# Reshaping a minibinder for a Fodinicurvata hemerythrin domain

The target is a hemerythrin domain-containing protein from Fodinicurvata.

Target sequence: MMGAGWGKGTGSNPAAPGALLLAPVDTRLFERPLDHLAAENARLLRVCAQLEIIALNAARLAQHSIPILVPYLRWDYSSHLDWMERRFFPLLEAACFVGDAVSGPIAQLVLEHGLDRSMAARLAGLLTEYGQTPSEGLEQRVKLTSESFAETQKRHVAWLEMTVFPLAQERLTEEHMKELTRGLQVHYRR

Starting binder sequence: MSEKQLRSYKRRLKIIILDFIEDVKKTIARYKSGEISKKEFKKELKEIIDHFIWLIKALLLVYFG

Co-folded model of the target and the binder:
């Protein structure tokens, strides 16, 4: 096992693709805000893949992923949603025409984000408890919640990629993109 | 509503209900152990119920609204 090259700064090694889950999105992508959004969605999908492994009865293996998954579910996930809701969606709505019909679906997604934040927080708690004191009951709760969260996020990302990104590419001007870049710098102030 | 959507709804509803039951159980246990007062127990229980109602309303809007 080459722990120094594999696990440095990212947690445990048994889920090497999972260790890369929490690697921060390259801040050079702030200059390309839609690429940054796509990269954050790709992080989320990698988390969903790990959660699907957990849901398929691999909870013992999931204990090695817990130190990676819990901080993402508690902090990074909500931060990703916050940026979309506070910066990206309002700007997109302002740039779109009424005929684009984007505001209804965005409002629906924002409503569902409230459910999703609650589920992410619960899942982080369940994973923490399971890592400390495994039990069959906790395992079943982890599986159920992981499956539901992953399914929901995959549906949201698919809609964003298939509908929102093409619309954003067509409607957002260079000046809008500069505003999004500034918003990313403020939001992810590091 | 598709069969896939109905399964998703039922699973999310089950999670919300199980989470609610667990929260109520934990709060009752904390009150019975003396960890929290009767006033704190009533406040926590109200918050748990309000959150549950909000989650149910949001779930219904997402799937049937």
């Amino acid at each position: 096992m080459m722990g120094a090259g594999w696990g440095k700064g990212t947690g445990s090694n048994p889920a090497a693709p999972g260790a890369l889950l929490l690697a921060p999105v390259d801040t050079r992508l702030f200059e390309r805000p839609l690429d940054h959004l796509a990269a954050e969605n790709a992080r989320l999908l990698r988390v969903c893949a790990q959660l699907e492994i957990i849901a398929l009865n691999a909870a013992r293996l999931a204990q090695h992923s817990i130190p990676i998954l819990v901080p993402y579910l508690r902090w990074d996930y909500s931060s990703h949603l916050d940026w979309m809701e506070r910066r990206f969606f309002p700007l997109l709505e302002a740039a779109c025409f009424v005929g684009d019909a984007v505001s209804g679906p965005i409002a629906q997604l924002v409503l569902e984000h409230g459910l999703d934040r609650s589920m992410a927080a619960r899942l982080a708690g369940l994973l923490t408890e399971y890592g400390q004191t495994p039990s069959e009951g906790l395992e079943q709760r982890v599986k159920l919640t992981s499956e539901s969260f992953a399914e929901t996020q995959k549906r949201h990302v698919a809609w964003l990629e298939m509908t929102v990104f093409p619309l954003a590419q067509e409607r957002l001007t260079e000046e809008h993109m500069k505003e999004l870049t500034r918003g990313l710098q403020v939001h992810y102030r590091r | 509503m598709s069969e896939k959507q109905l399964r998703s709804y039922k699973r999310r509803l089950k999670i919300i209900i199980l989470d609610f039951i667990e929260d109520v159980k934990k709060t009752i246990a904390r009150y019975k152990s003396g960890e929290i007062s009767k006033k704190e127990f009533k406040k926590e229980l109200k918050e748990i119920i309000d959150h549950f109602i909000w989650l149910i309303k949001a779930l219904l809007l997402v799937y049937f609204g």

Nothing here rests on measurement; all structures and outcomes are computed predictions.

## 1. V62→K

V62, in binder helix 2, rests against target L111, E112 and L115, and its backbone hydrogen-bonds to target Q108. The variant is predicted to be a weaker binder than the starting design, which remains the running best.

K62 forms a salt bridge with E112, but loses L111 and Q108 and sits near positively charged target R155. Binder R12 also loses its own bridge to E112, so the lysine probably trades away useful contacts for a pairing that already existed.

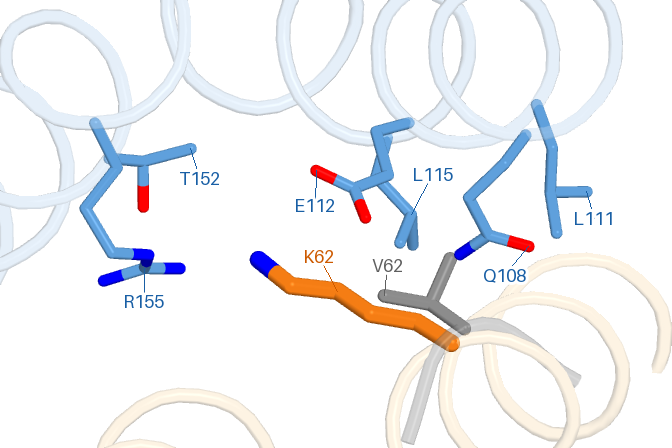
V62→K with target Q108, L111, E112, L115 and R155; the old side chain is gray, the new one orange and target residues blue. Only one of the repeated predictions is pictured each time, with dashes for its possible hydrogen bonds; a bond that most other predictions lack is treated as absent in the text.

## 2. L55→Y

L55, in binder helix 2, lies against target L115. For L55→Y, the predicted binding verdict is strongly unfavorable.

Y55 keeps L115 and reaches target S118, while binder R12 loses its salt bridge to target E112. The bulky ring may shift the helices out of their preferred fit.

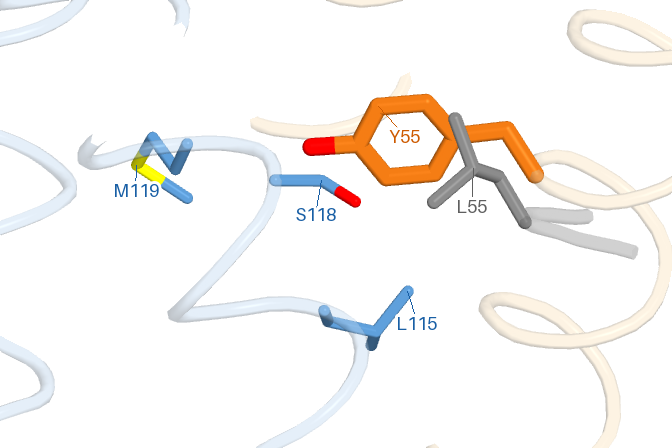
L55→Y beside target L115, S118 and M119.

## 3. S8→H

S8, in binder helix 1, only grazes target E151. When binding is modelled, the result is a gain over the running best, and S8→H is carried forward.

H8 rests against E151 and hydrogen-bonds to it. Histidine probably spans a gap that serine is too short to close.

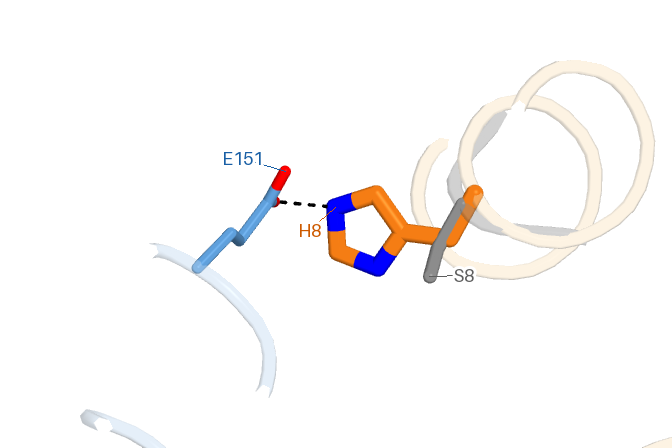
S8→H beside target E151.

## 4. I16→V

I16, in binder helix 1, makes marginal contact with target L115. With I16→V in place, the binder is expected to underperform the running best.

V16 has no lasting target contact. Even one methyl group may matter here, either by reaching L115 or by supporting the binder's own fold.

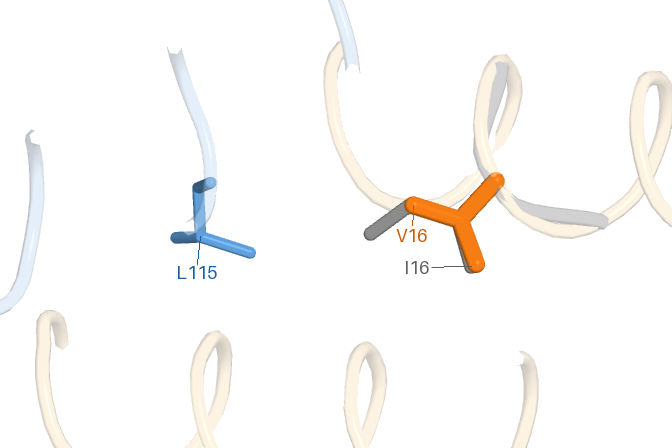
I16→V near target L115.

## 5. R7→K + L18→M + L55→I + V62→K

In binder helix 1, R7 has no regular target partner and L18 brushes target R141 and L144. In helix 2, L55 meets target L115, and V62 meets target L111, E112 and L115. The variant behaves in the prediction as a severely compromised binder.

K7 stays free, M18 contacts R141 and I55 keeps L115. K62 pairs with E112 near target R155 but leaves both leucines. Since V62→K is unfavorable alone, it probably contributes, although the individual shares are unknown.

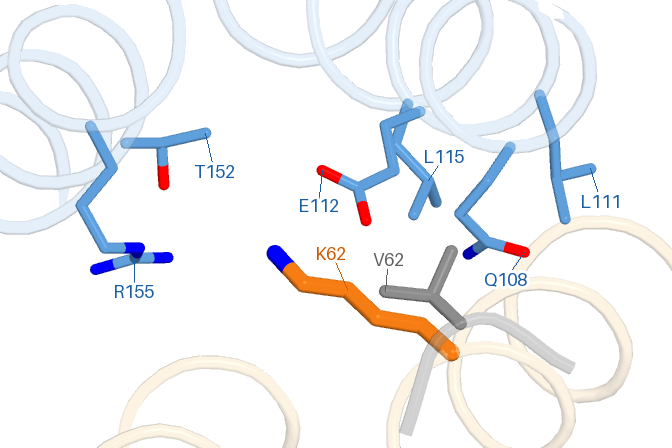
The V62→K substitution with target L111, E112, L115 and R155.

## 6. D19→K

D19, in binder helix 1, forms salt bridges with target R122 and R141. Of the running best and this variant, the better predicted binder is the running best, by a wide margin.

The variant cannot be placed reliably on the target. A likely cause is charge reversal, which turns attraction to the arginines into repulsion.

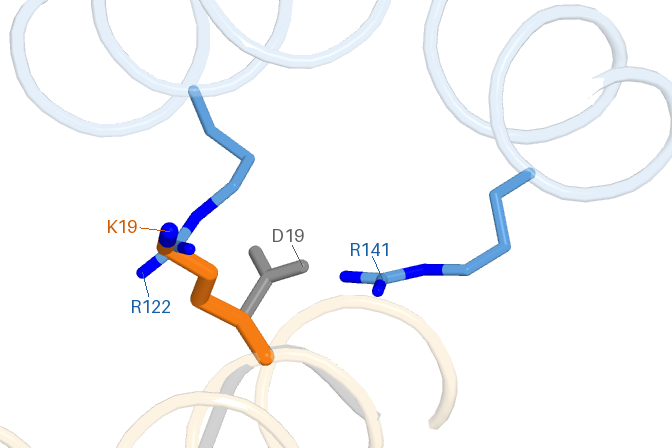
D19→K, laid onto the earlier design's pose, with target R122 and R141.

## 7. R11→I

R11, in binder helix 1, lies along target L144 and S148 and forms a salt bridge with target E151. The variant is no different from the running best in predicted binding, and R11 stays.

I11 only skims L144 and S148 and cannot pair with E151. That bridge seems dispensable, perhaps because binder H8 already engages the same glutamate.

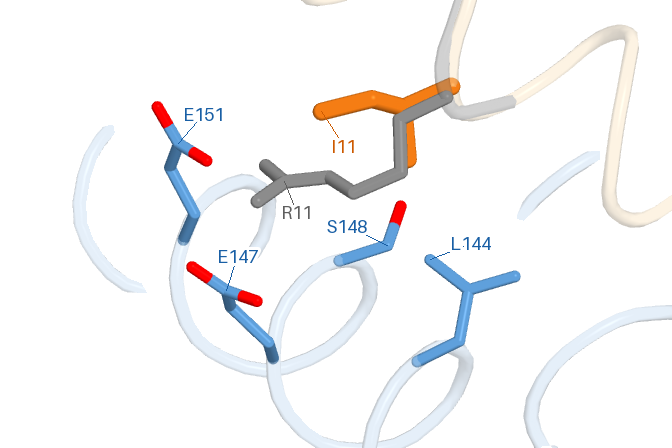
R11→I with target L144, E147, S148 and E151.

## 8. L55→T

Binder L55 makes nonpolar contact with target L115. Looking at L55→T, the computed binding verdict is unfavorable.

T55 scarcely reaches L115. The shorter, more polar threonine probably covers this hydrophobic surface less well.

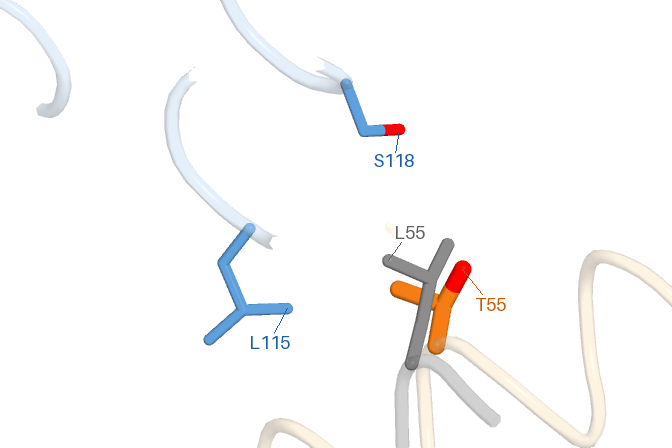
L55→T beside target L115 and S118.

## 9. R11→N + K14→M + I15→L + D19→W

In binder helix 1, R11, K14 and I15 all touch target L144, and R11 also meets target S148 and E151. D19 pairs with target R122 and R141. Modelled binding shows a large loss relative to the running best.

No dependable bound arrangement emerges. Replacing the charge of D19 with a bulky ring is a plausible cause, but this variant does not isolate it.

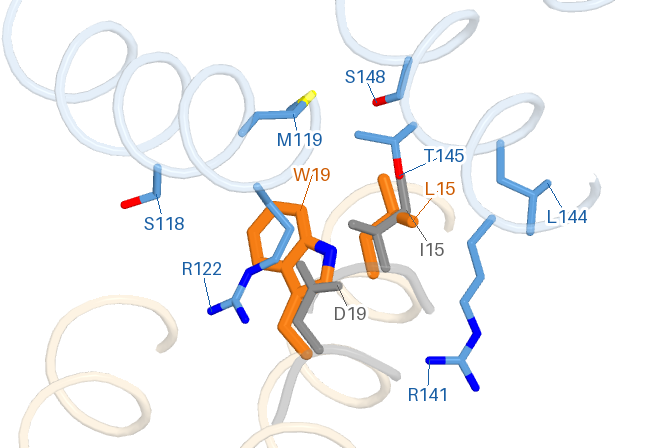
D19→W and I15→L with target M119, R122, R141 and L144.

## 10. H8→K

Binder H8 touches and hydrogen-bonds to target E151. With H8→K in place, the binder is predicted to fall far short of the running best.

K8 makes a salt bridge with E151 but brings its charge close to target R155. Histidine, usually neutral, may suit this spot because it engages the glutamate without repelling the arginine.

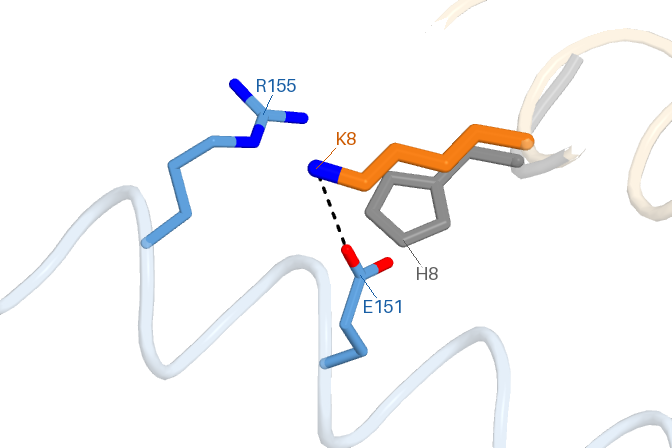
H8→K with target E151 and R155.

## 11. A58→L

A58, in binder helix 2, touches target L115. The A58→L variant is modelled as an improved binder and becomes the running best, carrying H8 with it.

L58 covers target L111, G114 and L115, although binder L55 eases away from L115. Glycine has no side chain, so G114 probably leaves a hollow that leucine fills better than alanine.

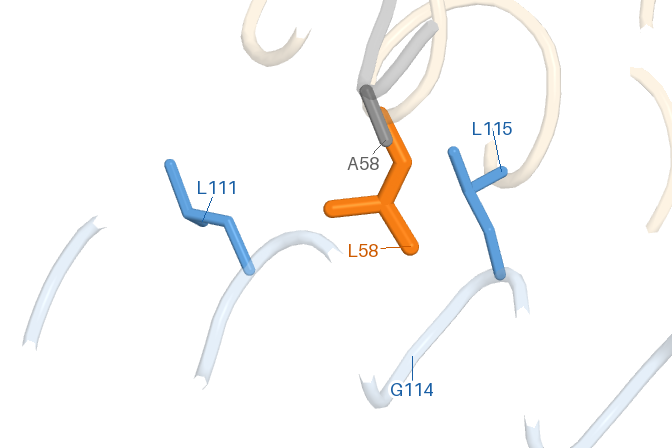
A58→L with target L111, G114 and L115.

## 12. I15→L + L18→F + K26→R + L58→M

In binder helix 1, I15 contacts target L144, L18 grazes target R141 and L144, and K26 pairs with target E129. Binder L58 covers target L111, G114 and L115. Between this variant and the running best, the prediction favors the running best.

L15 keeps L144, and F18 leans on R141. R26 retains its salt bridge but approaches the like charge of R141, M58 loses G114, and binder R11 and K14 slip off L144. These costs may outweigh new contacts from binder H8 to target R155 and binder H51 to target S118, but no single substitution can be blamed.

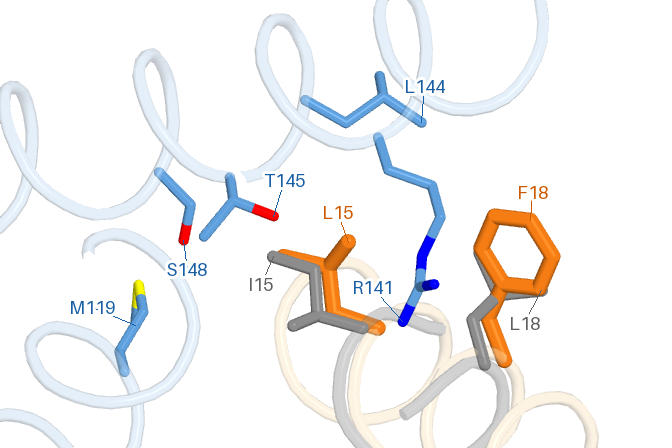
I15→L and L18→F with target M119, R141 and L144.

## 13. R12→Q + L18→E + L55→A + L61→F

R12, in binder helix 1, bridges to target E112 and D116 and lies over target L115 and M119. The binder leucines touch the target lightly: L18 at R141 and L144, L55 at L115 and S118, and L61, in helix 2, at L111. This variant is predicted to be a much weaker binder than the running best.

Its position on the target is uncertain. Removing the charge of R12 while remodelling several nonpolar positions may leave too little to hold it.

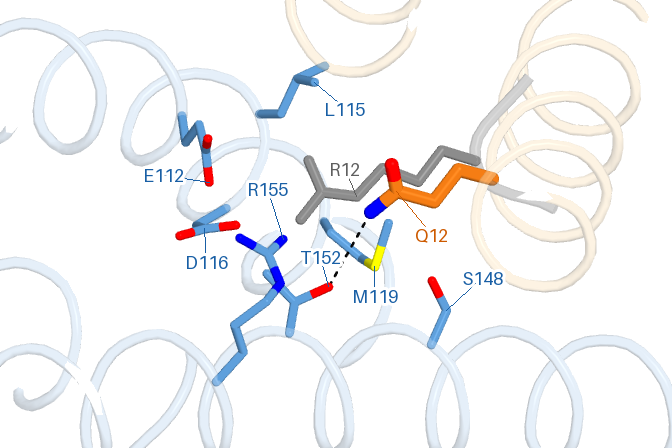
R12→Q with target E112, L115, D116 and M119.

## 14. V62→F

Binder V62 sits against target L111, E112 and L115, with a backbone hydrogen bond to target Q108. For V62→F, the predicted verdict on binding is unfavorable.

F62 keeps the hydrogen bond and lies against Q108 and E112, but loses both leucines. In this setting, the ring seems to fit the hydrophobic patch less well than valine.

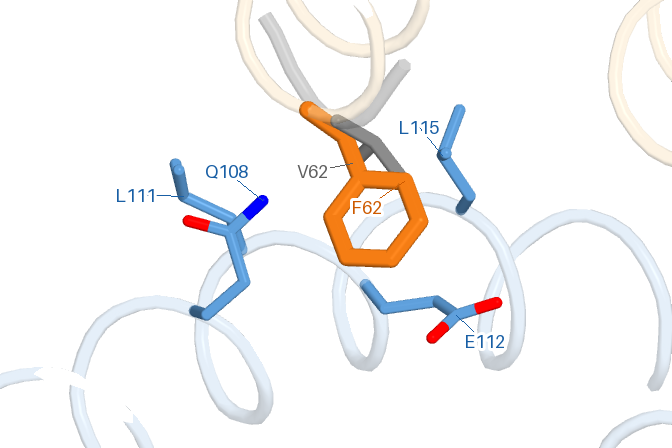
V62→F with target Q108, L111, E112 and L115.

## 15. V62→S

Binder V62 again starts in contact with target Q108, L111, E112 and L115. Computed binding for V62→S shows a large loss relative to the running best.

S62 adds a hydrogen bond to Q108 but gives up L111, E112 and L115. A polar bond that must compete with water is probably poor compensation for the lost packing.

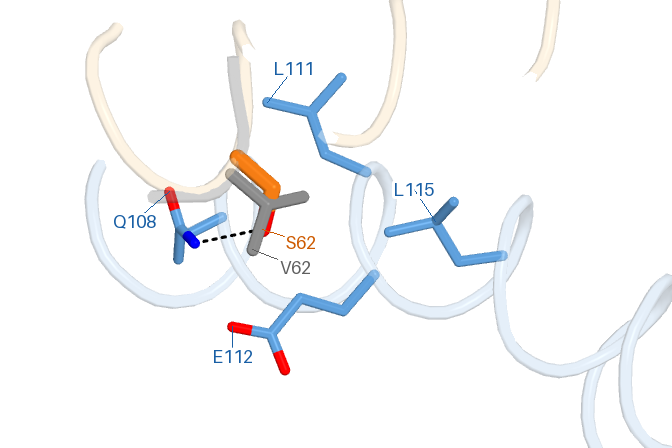
V62→S with target Q108, L111, E112 and L115.

## 16. R12→K + I16→R + L18→E + L55→Y

Binder R12 engages target E112, L115, D116 and M119. The others touch the target only lightly: I16 at L115, L18 at R141 and L144, and L55 at L115 and S118. With these substitutions, the binder is expected to underperform the running best badly.

The prediction yields no trustworthy complex, so contacts cannot explain the loss. Suspects include the new charge near nonpolar L115 from I16→R, and L55→Y, which was strongly unfavorable alone.

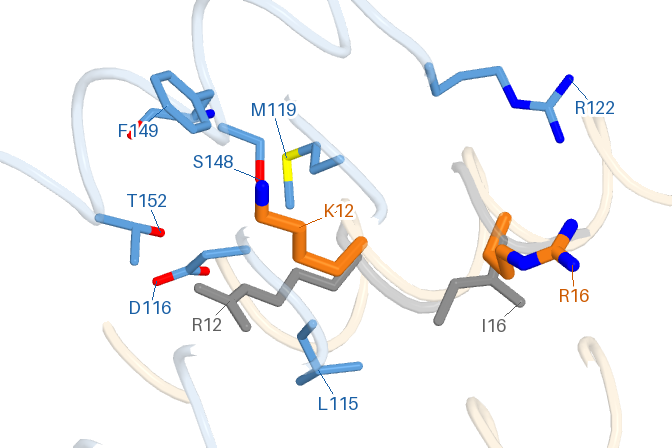
R12→K and I16→R, laid onto the earlier design's pose, with target L115, D116, M119 and R122.

## 17. R12→K + L18→I + D50→K + V62→F

Binder R12 pairs with target E112 and D116 and touches target L115 and M119, while L18 brushes target R141 and L144. In binder helix 2, D50 has no regular target partner, and V62 meets target Q108, L111, E112 and L115. The variant behaves as an improved binder in the prediction, and all four substitutions join the running best.

K12 keeps the E112 bridge, gives up D116, L115 and M119, and hydrogen-bonds to target T152, still near target R155. I18 settles against R141, K50 stays free, and binder W54 leaves target G114. F62 touches Q108, E112 and also L111, which it missed when introduced alone. The other changes may help accommodate the ring, but the gain can be credited only to the set.

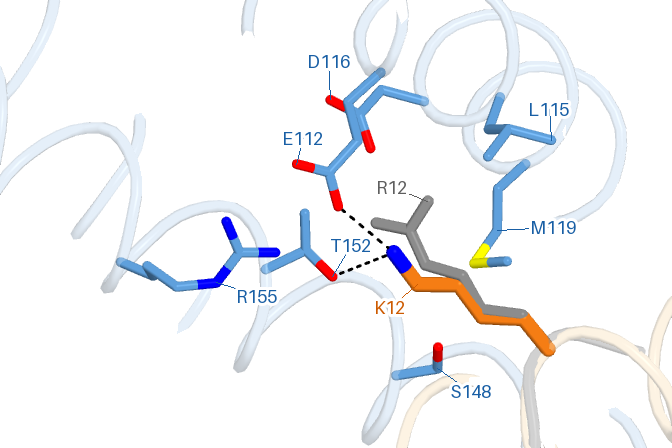
R12→K with target E112, D116, T152 and R155.

## 18. D19→S

Binder D19 holds salt bridges to target R122 and R141. Of the running best and the D19→S variant, the running best is by far the better predicted binder.

The variant finds no convincing placement on the target. Serine adds neither bulk nor positive charge, which suggests that losing the carboxylate is enough to disrupt the interface.

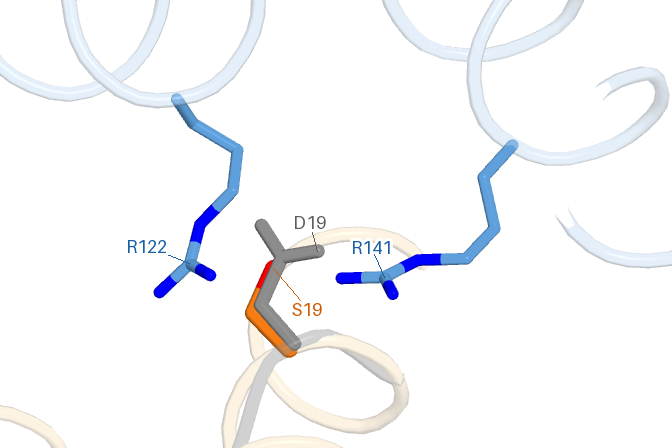
D19→S, laid onto the earlier design's pose, with target R122 and R141.

## The final design and what the target favors

The overall best is variant 17, which carries S8→H + R12→K + L18→I + D50→K + A58→L + V62→F. It is predicted to bind far better than the starting design, and its interface is modelled with confidence.

Final binder sequence: MSEKQLRHYKRKLKIIIIDFIEDVKKTIARYKSGEISKKEFKKELKEIIKHFIWLIKLLLLFYFG

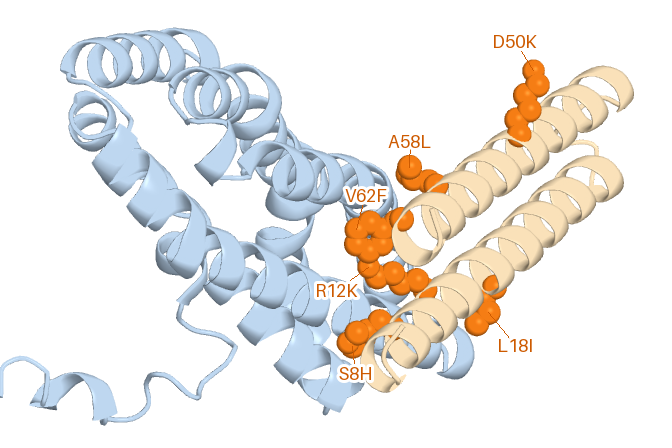
The final complex, with the target pale blue, the binder pale orange and side chains that differ from the start as orange spheres.

On binder helix 1, the predictions most clearly favor aspartate at 19, facing target R122 and R141. Nearby, binder D23 pairs with R122 and K26 with target E129, though neither was changed alone. Position 8 does best with histidine against target E151, and position 12 appears to suit a positive side chain that reaches target E112. Binder R11, K14 and I15 cover target L144, with isoleucine tolerated at 11, and isoleucine is preferred to valine at 16.

On binder helix 2, the predictions favor well-fitted nonpolar side chains over target L111, G114 and L115. That means leucine at 55 and 58, alongside L59 and L61. Position 62 suits valine, with phenylalanine favored only in company with K12, I18 and K50.

The predictions argue against removing the charge at 19, placing tyrosine or threonine at 55, and exchanging nonpolar contact at 62 for a polar bond. They also disfavor lysine at 8 or 62, where a salt bridge to a target glutamate brings a positive charge close to target R155.